Tuning a nanobody against a Campylobacter chemotaxis protein

The target is a chemotaxis protein from an unclassified Campylobacter, or possibly one domain of it: MDNNLLQQNDEHIVRALEKINSAIKNFIDMSKDEPKFKEYYIELTSIGQEIFKLHEKFHSEFKELGDCKEKFYGKCDKTTLA

The starting binder is a 121-residue nanobody: QVQLQESGGGLVQAGGSLRLSCAASGRTFNLDVMGWYRQAPGKERELVATISRGGSIKYADSVRGRFTIARDNAKNTVYLQMNSLNPEDTAVYYCNAEFRDRIFDVEDDYWGQGTQVTVSS

The site is a mostly helical face of the target, running from K38 past Y41, I42 and T45 to Q49 and F52. Beside it, target residues I20, N21, I24, G48 and F72 form a largely nonpolar patch. The nanobody meets this surface mainly through its CDR3 loop, with help from CDR1. Residues are numbered sequentially along each chain, without an antibody numbering scheme.

Every structure and outcome here is a computer prediction, not a measurement. Each variant is built on the current lead, the best design so far, and compared with it. Swaps always refer to the binder.

Variant 1. What does F29V/F99G do to predicted affinity? Result: it reduces it, and the starting design remains the lead. In CDR1, F29 only grazes target S46, Q49 and E50, while F99 in CDR3 rests on target I42 and T45. The variant has no reliable placement. Losing the F99 ring seems the likelier cause, though this pair cannot separate the swaps.

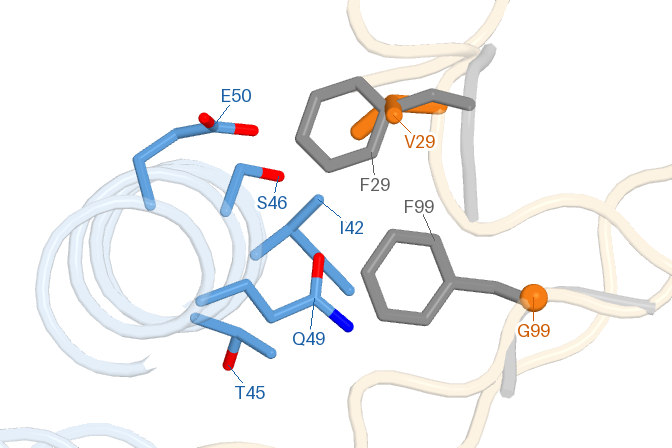
F29V/F99G laid onto the earlier pose, with old side chains gray, new ones orange, and target I42, T45, S46, Q49 and E50 blue. Dashes in these pictures mark polar contacts in a single prediction; a bond that most other predictions lack is treated as absent in the text.

Variant 2. Imagine the current lead with only D101Y changed. How does its affinity compare? Result: it is predicted to be lower. The CDR3 aspartate lies against target T45 and Q49 and hydrogen bonds to Q49. With tyrosine, the binding arrangement becomes uncertain, perhaps because a bulky ring does not fit where a short polar group does.

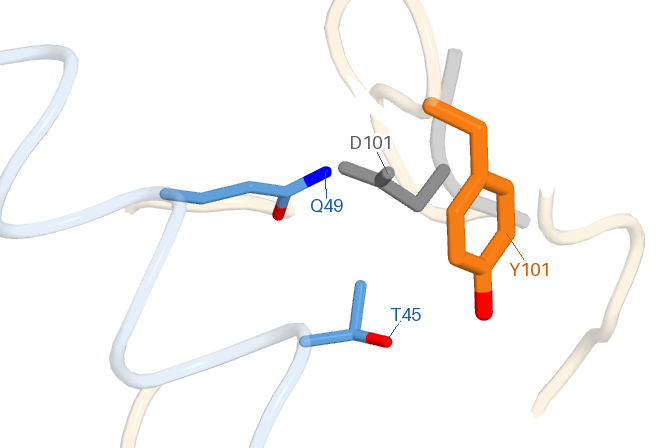
D101Y beside target T45 and Q49.

Variant 3. Would you keep F99K or drop it? Result: drop it, as predicted binding suffers. Phenylalanine offers a flat, nonpolar face to target I42 and T45, and the lysine version cannot be placed with confidence. A flexible, charged side chain is probably a poor cover for that surface.

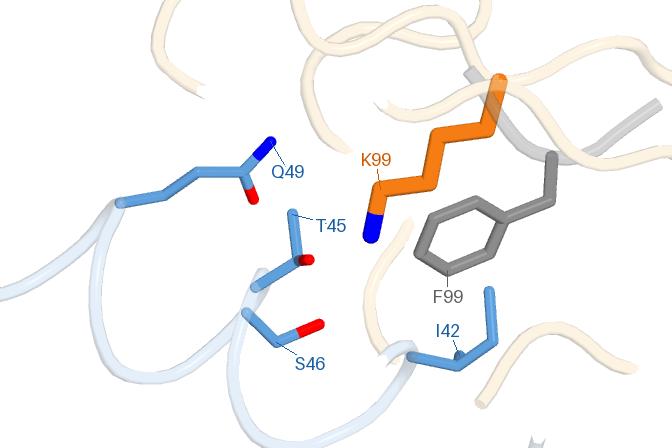
F99K near target I42, T45, S46 and Q49.

Variant 4. How does R27Y/F104I change engagement with the target? Result: it weakens the modelled engagement. R27 in CDR1 leans on target E43 and S46, and F104 in CDR3 nestles among target I20, N21, I24, T45, G48 and F72. No convincing pose emerges for the variant. Removing a positive charge near a glutamate could hurt, as could shrinking a well-surrounded ring.

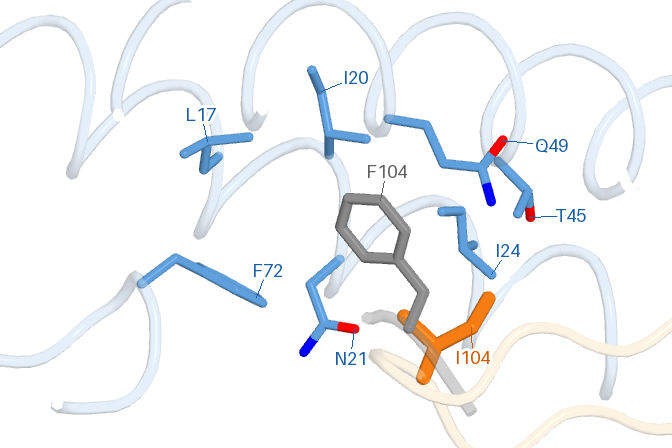
F104I laid onto the earlier pose, among target residues including I20, N21, I24, T45 and F72.

Variant 5. If F29Y goes in, is the complex more or less stable? Result: about equally stable in the prediction, so the lead stays. Phenylalanine skims target S46, Q49 and E50, whereas tyrosine settles against target K53. The new contact brings no clear gain, which suggests that this position is peripheral.

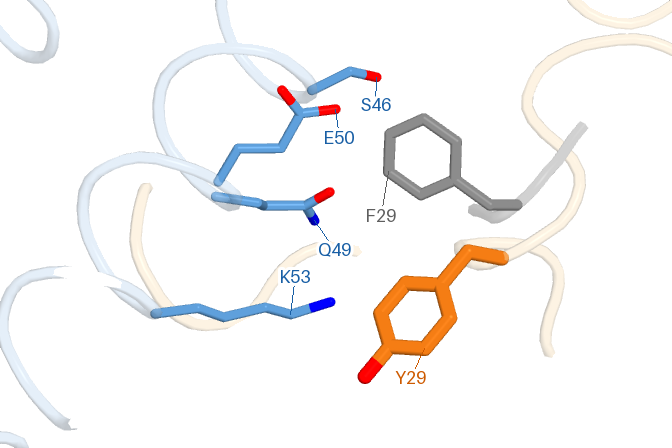
F29Y with target S46, Q49, E50 and K53.

Variant 6. Would you expect V106P to help the binder engage? Result: no, it is predicted to hinder. This CDR3 valine sits against target Y41 and T45, and the proline variant finds no dependable pose. Proline is also nonpolar, but it restricts the backbone and removes an amide hydrogen, so it may distort the loop.

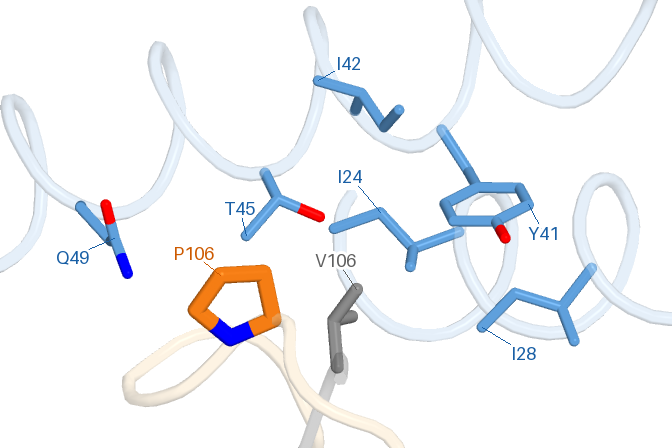
V106P with nearby target residues including Y41, I42 and T45.

Variant 7. What does F104H do to affinity? Result: it reduces the computed affinity. The phenylalanine fills the patch around target I20, I24 and F72, and with histidine the binder's placement is unclear. Histidine keeps a ring but is smaller and more polar, so aromatic character alone appears insufficient here.

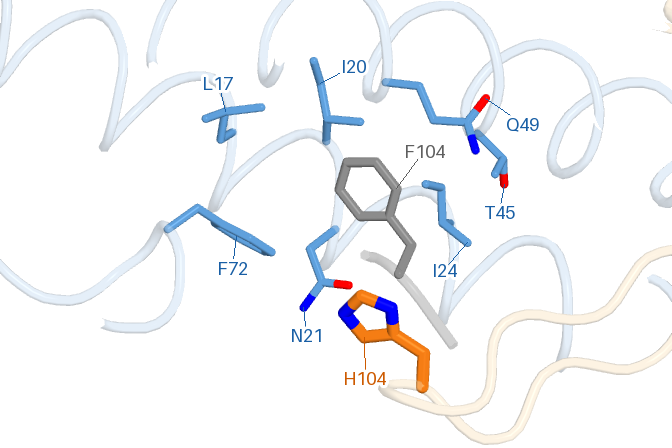
F104H laid onto the earlier pose, near target I20, N21, I24, T45 and F72.

Variant 8. Suppose the only change is D108P. How does affinity compare with the lead's? Result: the prediction is lower. In CDR3, D108 lies against target K38, forms a salt bridge with it and hydrogen bonds to target Y41. Proline's side chain can make neither polar interaction and may also bend the loop, which could explain why no trustworthy pose remains.

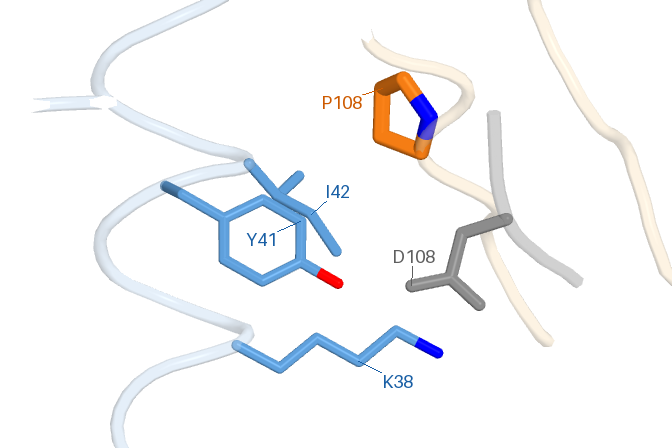
D108P beside target K38, Y41 and I42.

Variant 9. Is Y110F one to keep or drop? Result: keep it. Predicted binding improves greatly, and this becomes the current lead. At the end of CDR3, tyrosine touches target K38, while phenylalanine reaches both K38 and I42. Shedding the hydroxyl plausibly lets the ring settle against the nonpolar isoleucine. Elsewhere, binder F29 gains contact with target K53.

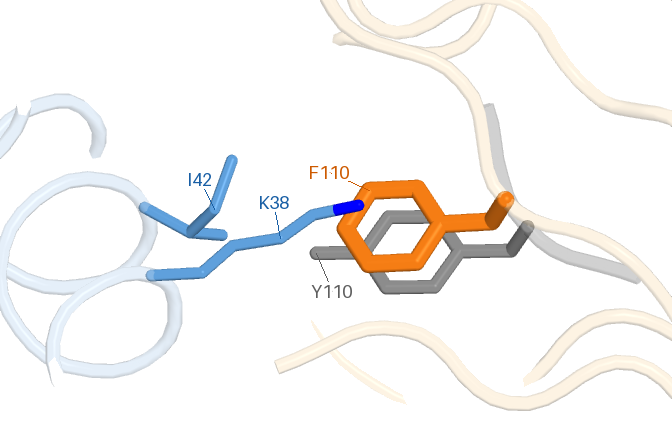
Y110F with target K38 and I42.

Variant 10. How does N30Q/D101S alter engagement? Result: it strengthens predicted engagement, and both swaps join the lead. In CDR1, N30's hydrogen bond to target Q49 gives way to packing by Q30. D101, which in the Y110F design simply rests on target T45, becomes a serine that touches Q49 and hydrogen bonds to it. Binder F104 also gains contact with Q49, while F29 loses it. A small neutral hydroxyl may suit the target's glutamine, but neither swap can take sole credit.

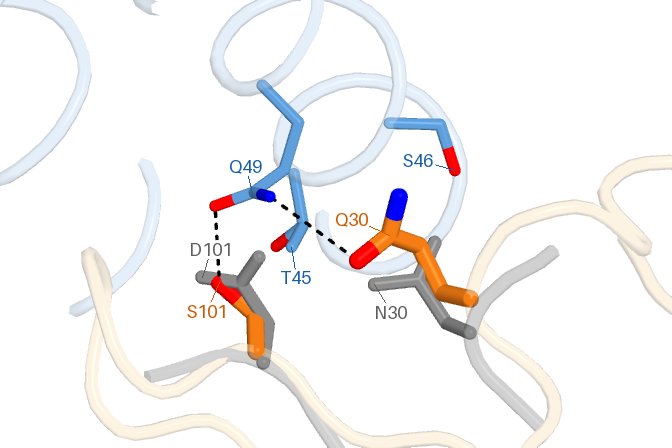
N30Q/D101S around target T45, S46 and Q49.

Variant 11. With F104L/D105E, is the complex more or less stable? Result: far less stable, as modelled. Leucine keeps most of the phenylalanine's partners but no longer reaches target I20. Next door, D105 forms a salt bridge with target K71, whereas the longer glutamate merely brushes target K25 and Y73. Binder I103 also loses target Q49. Both swaps look conservative, yet thinner packing and the missing charge pair may each contribute.

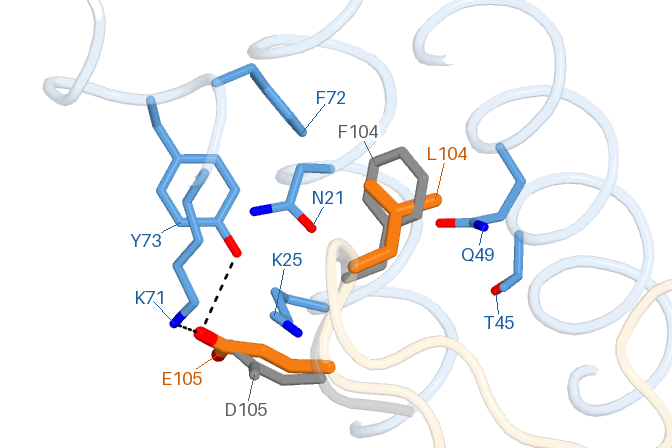
F104L/D105E with target residues including N21, K25, K71, F72 and Y73.

Variant 12. Should Q30N/F104H help the binder engage? Result: no, it is expected to hinder severely. In the lead, Q30 touches target Q49 and F104 spans the patch from target I20 to F72. The variant gives no credible pose to compare. Histidine at 104 is already unfavorable alone in variant 7, making it the main suspect.

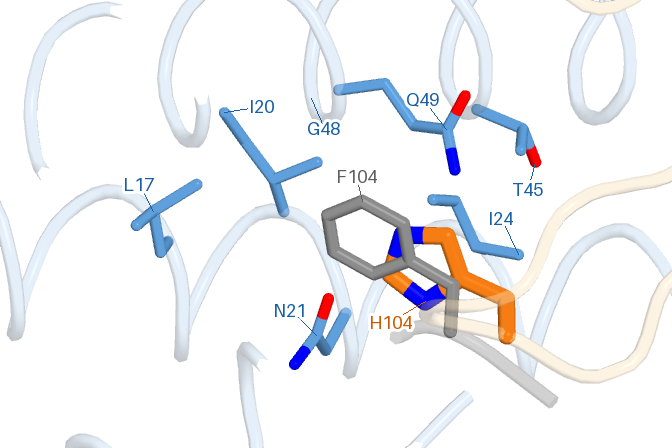
F104H among target L17, I20, N21, I24, T45, G48 and Q49.

Variant 13. What happens to affinity with F104W/F110W? Result: predicted affinity falls sharply. F104 occupies its nonpolar patch and F110 covers target K38 and I42, but with two tryptophans the binder has no well-defined seat. At least one site may lack room for the larger ring.

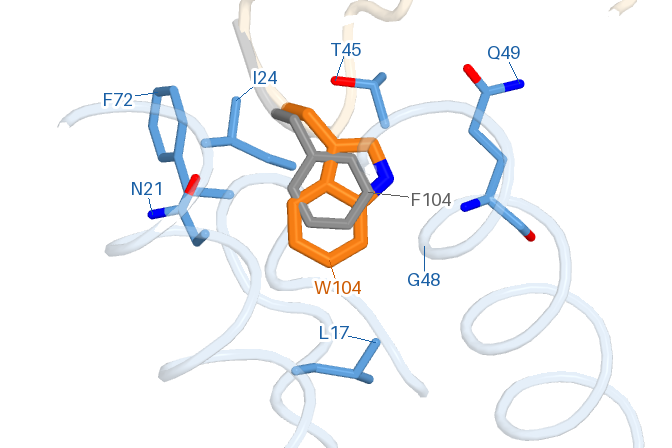
F104W near target L17, N21, I24, T45, G48, Q49 and F72.

Variant 14. Picture the lead carrying Q30N/I103M. How does its affinity compare? Result: it is computed to be lower. Binder position 30 trades packing against target Q49 for a hydrogen bond to target S46. In CDR3, isoleucine touches target Q49, F52 and F72, while methionine keeps only F52 and adds target L17. The salt bridge from binder D105 to target K71 also disappears, so the cost may extend beyond the swapped residues.

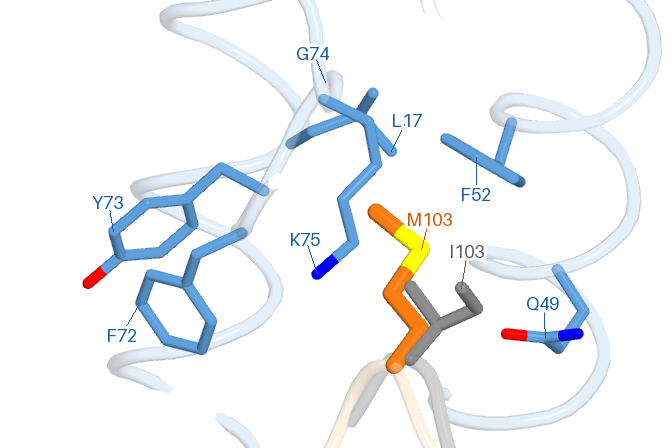
I103M with target residues including L17, Q49, F52 and F72.

Variant 15. Would you keep or drop F29S/D109K? Result: keep it, since predicted binding improves, and both swaps enter the lead. Binder position 29 stays marginal, grazing target E50 instead of K53. In CDR3, position 109 hydrogen bonds to target K38 through its backbone both before and after the charge reversal. Binder I103 loses its contact with target F72. These contacts do not explain the gain.

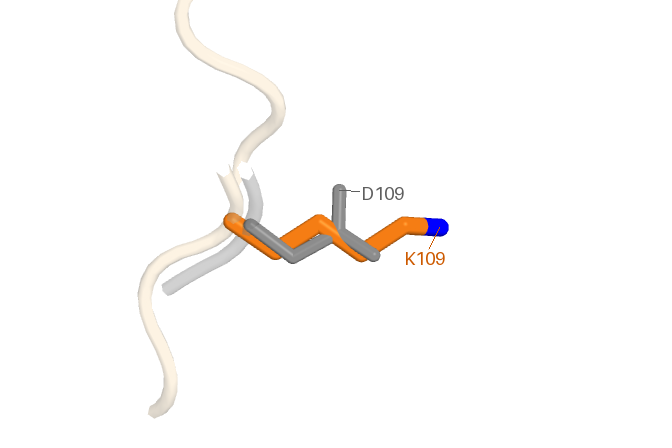
D109K, with no target residue close enough to be drawn.

Variant 16. How does V33T affect engagement? Result: modelled engagement is about unchanged, and the lead keeps its valine. Neither side chain at this CDR1 position makes lasting contact with the target, which probably explains the indifference. Binder Q30 gains a hydrogen bond to target Q49 without evident benefit.

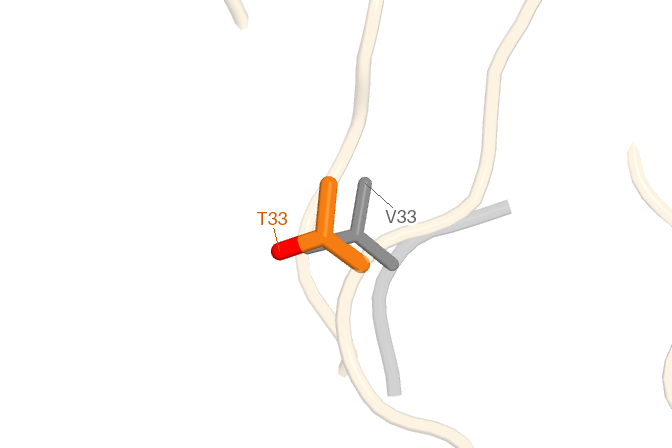
V33T, with no target residue near enough to show.

Variant 17. If F99S/R102Q goes in, does the complex become more or less stable? Result: much less stable in the prediction. R102 in CDR3 has no consistent partner, whereas F99 covers target I42 and T45. The variant cannot be reliably positioned. Losing the ring is the likelier explanation, in line with the glycine and lysine variants, although R102Q could matter indirectly.

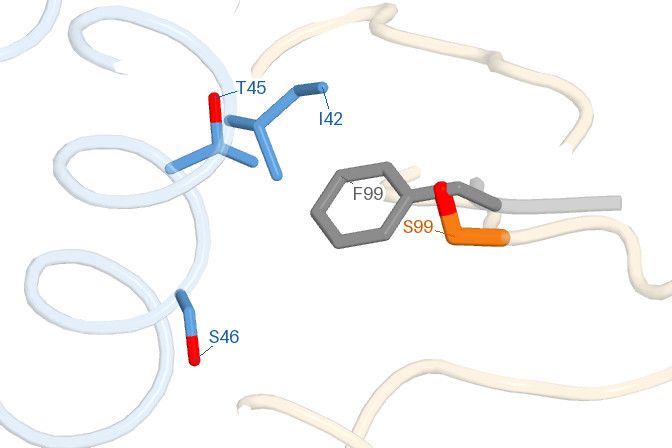
F99S beside target I42, T45 and S46.

Variant 18. Would you expect D105S/V106T to help engagement? Result: no, it is predicted to hinder, and the lead stands. Serine gives up the salt bridge to target K71 and finds no steady replacement. Threonine retains valine's contact with target Y41 but loses T45. Either the missing charge or the added polarity at a packing position could be responsible.

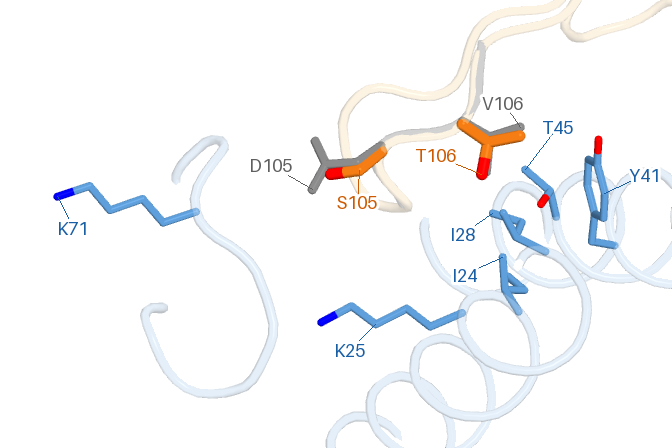
D105S/V106T with target I24, K25, I28, Y41, T45 and K71.

The best design overall is variant 15, which carries F29S/N30Q/D101S/D109K/Y110F. It is predicted to bind far better than the starting design, with moderate confidence in its modelled interface.

Its sequence is: QVQLQESGGGLVQAGGSLRLSCAASGRTSQLDVMGWYRQAPGKERELVATISRGGSIKYADSVRGRFTIARDNAKNTVYLQMNSLNPEDTAVYYCNAEFRSRIFDVEDKFWGQGTQVTVSS

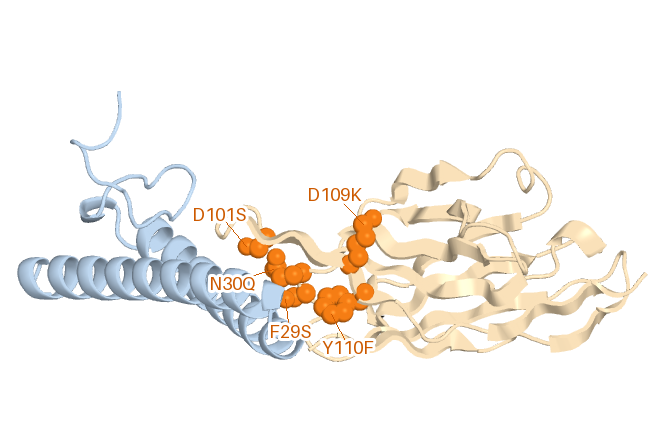
The final complex, with the target pale blue, the binder pale orange and side chains that differ from the start as orange spheres.

So what does this target want from a binder? The predictions favor a CDR3 that lays nonpolar side chains along the helical face. Phenylalanine is the preferred residue of those tried at three positions: 104 in the patch around target I20, I24 and F72, 99 over target I42 and T45, and 110 against target K38 and I42. Y110F is the only gain traceable to a single swap. Binder I103 and V106 extend the packing to target F52 and Y41.

Around that core, the predictions favor well-placed polar groups: aspartates at 105 and 108 for target K71 and K38, and Q30 together with S101 at target Q49. Binder R27 pairs with target E43 in the final model. S29 and K109 are favored together, for reasons the contacts leave open.

The predictions argue against replacing F99 with small or charged residues, putting a bulky ring at 101, or introducing proline at 106 or 108. Every variant that alters F104 or loses the D105 salt bridge also fares worse, although most carry a second swap, so even a conservative change at those positions deserves caution.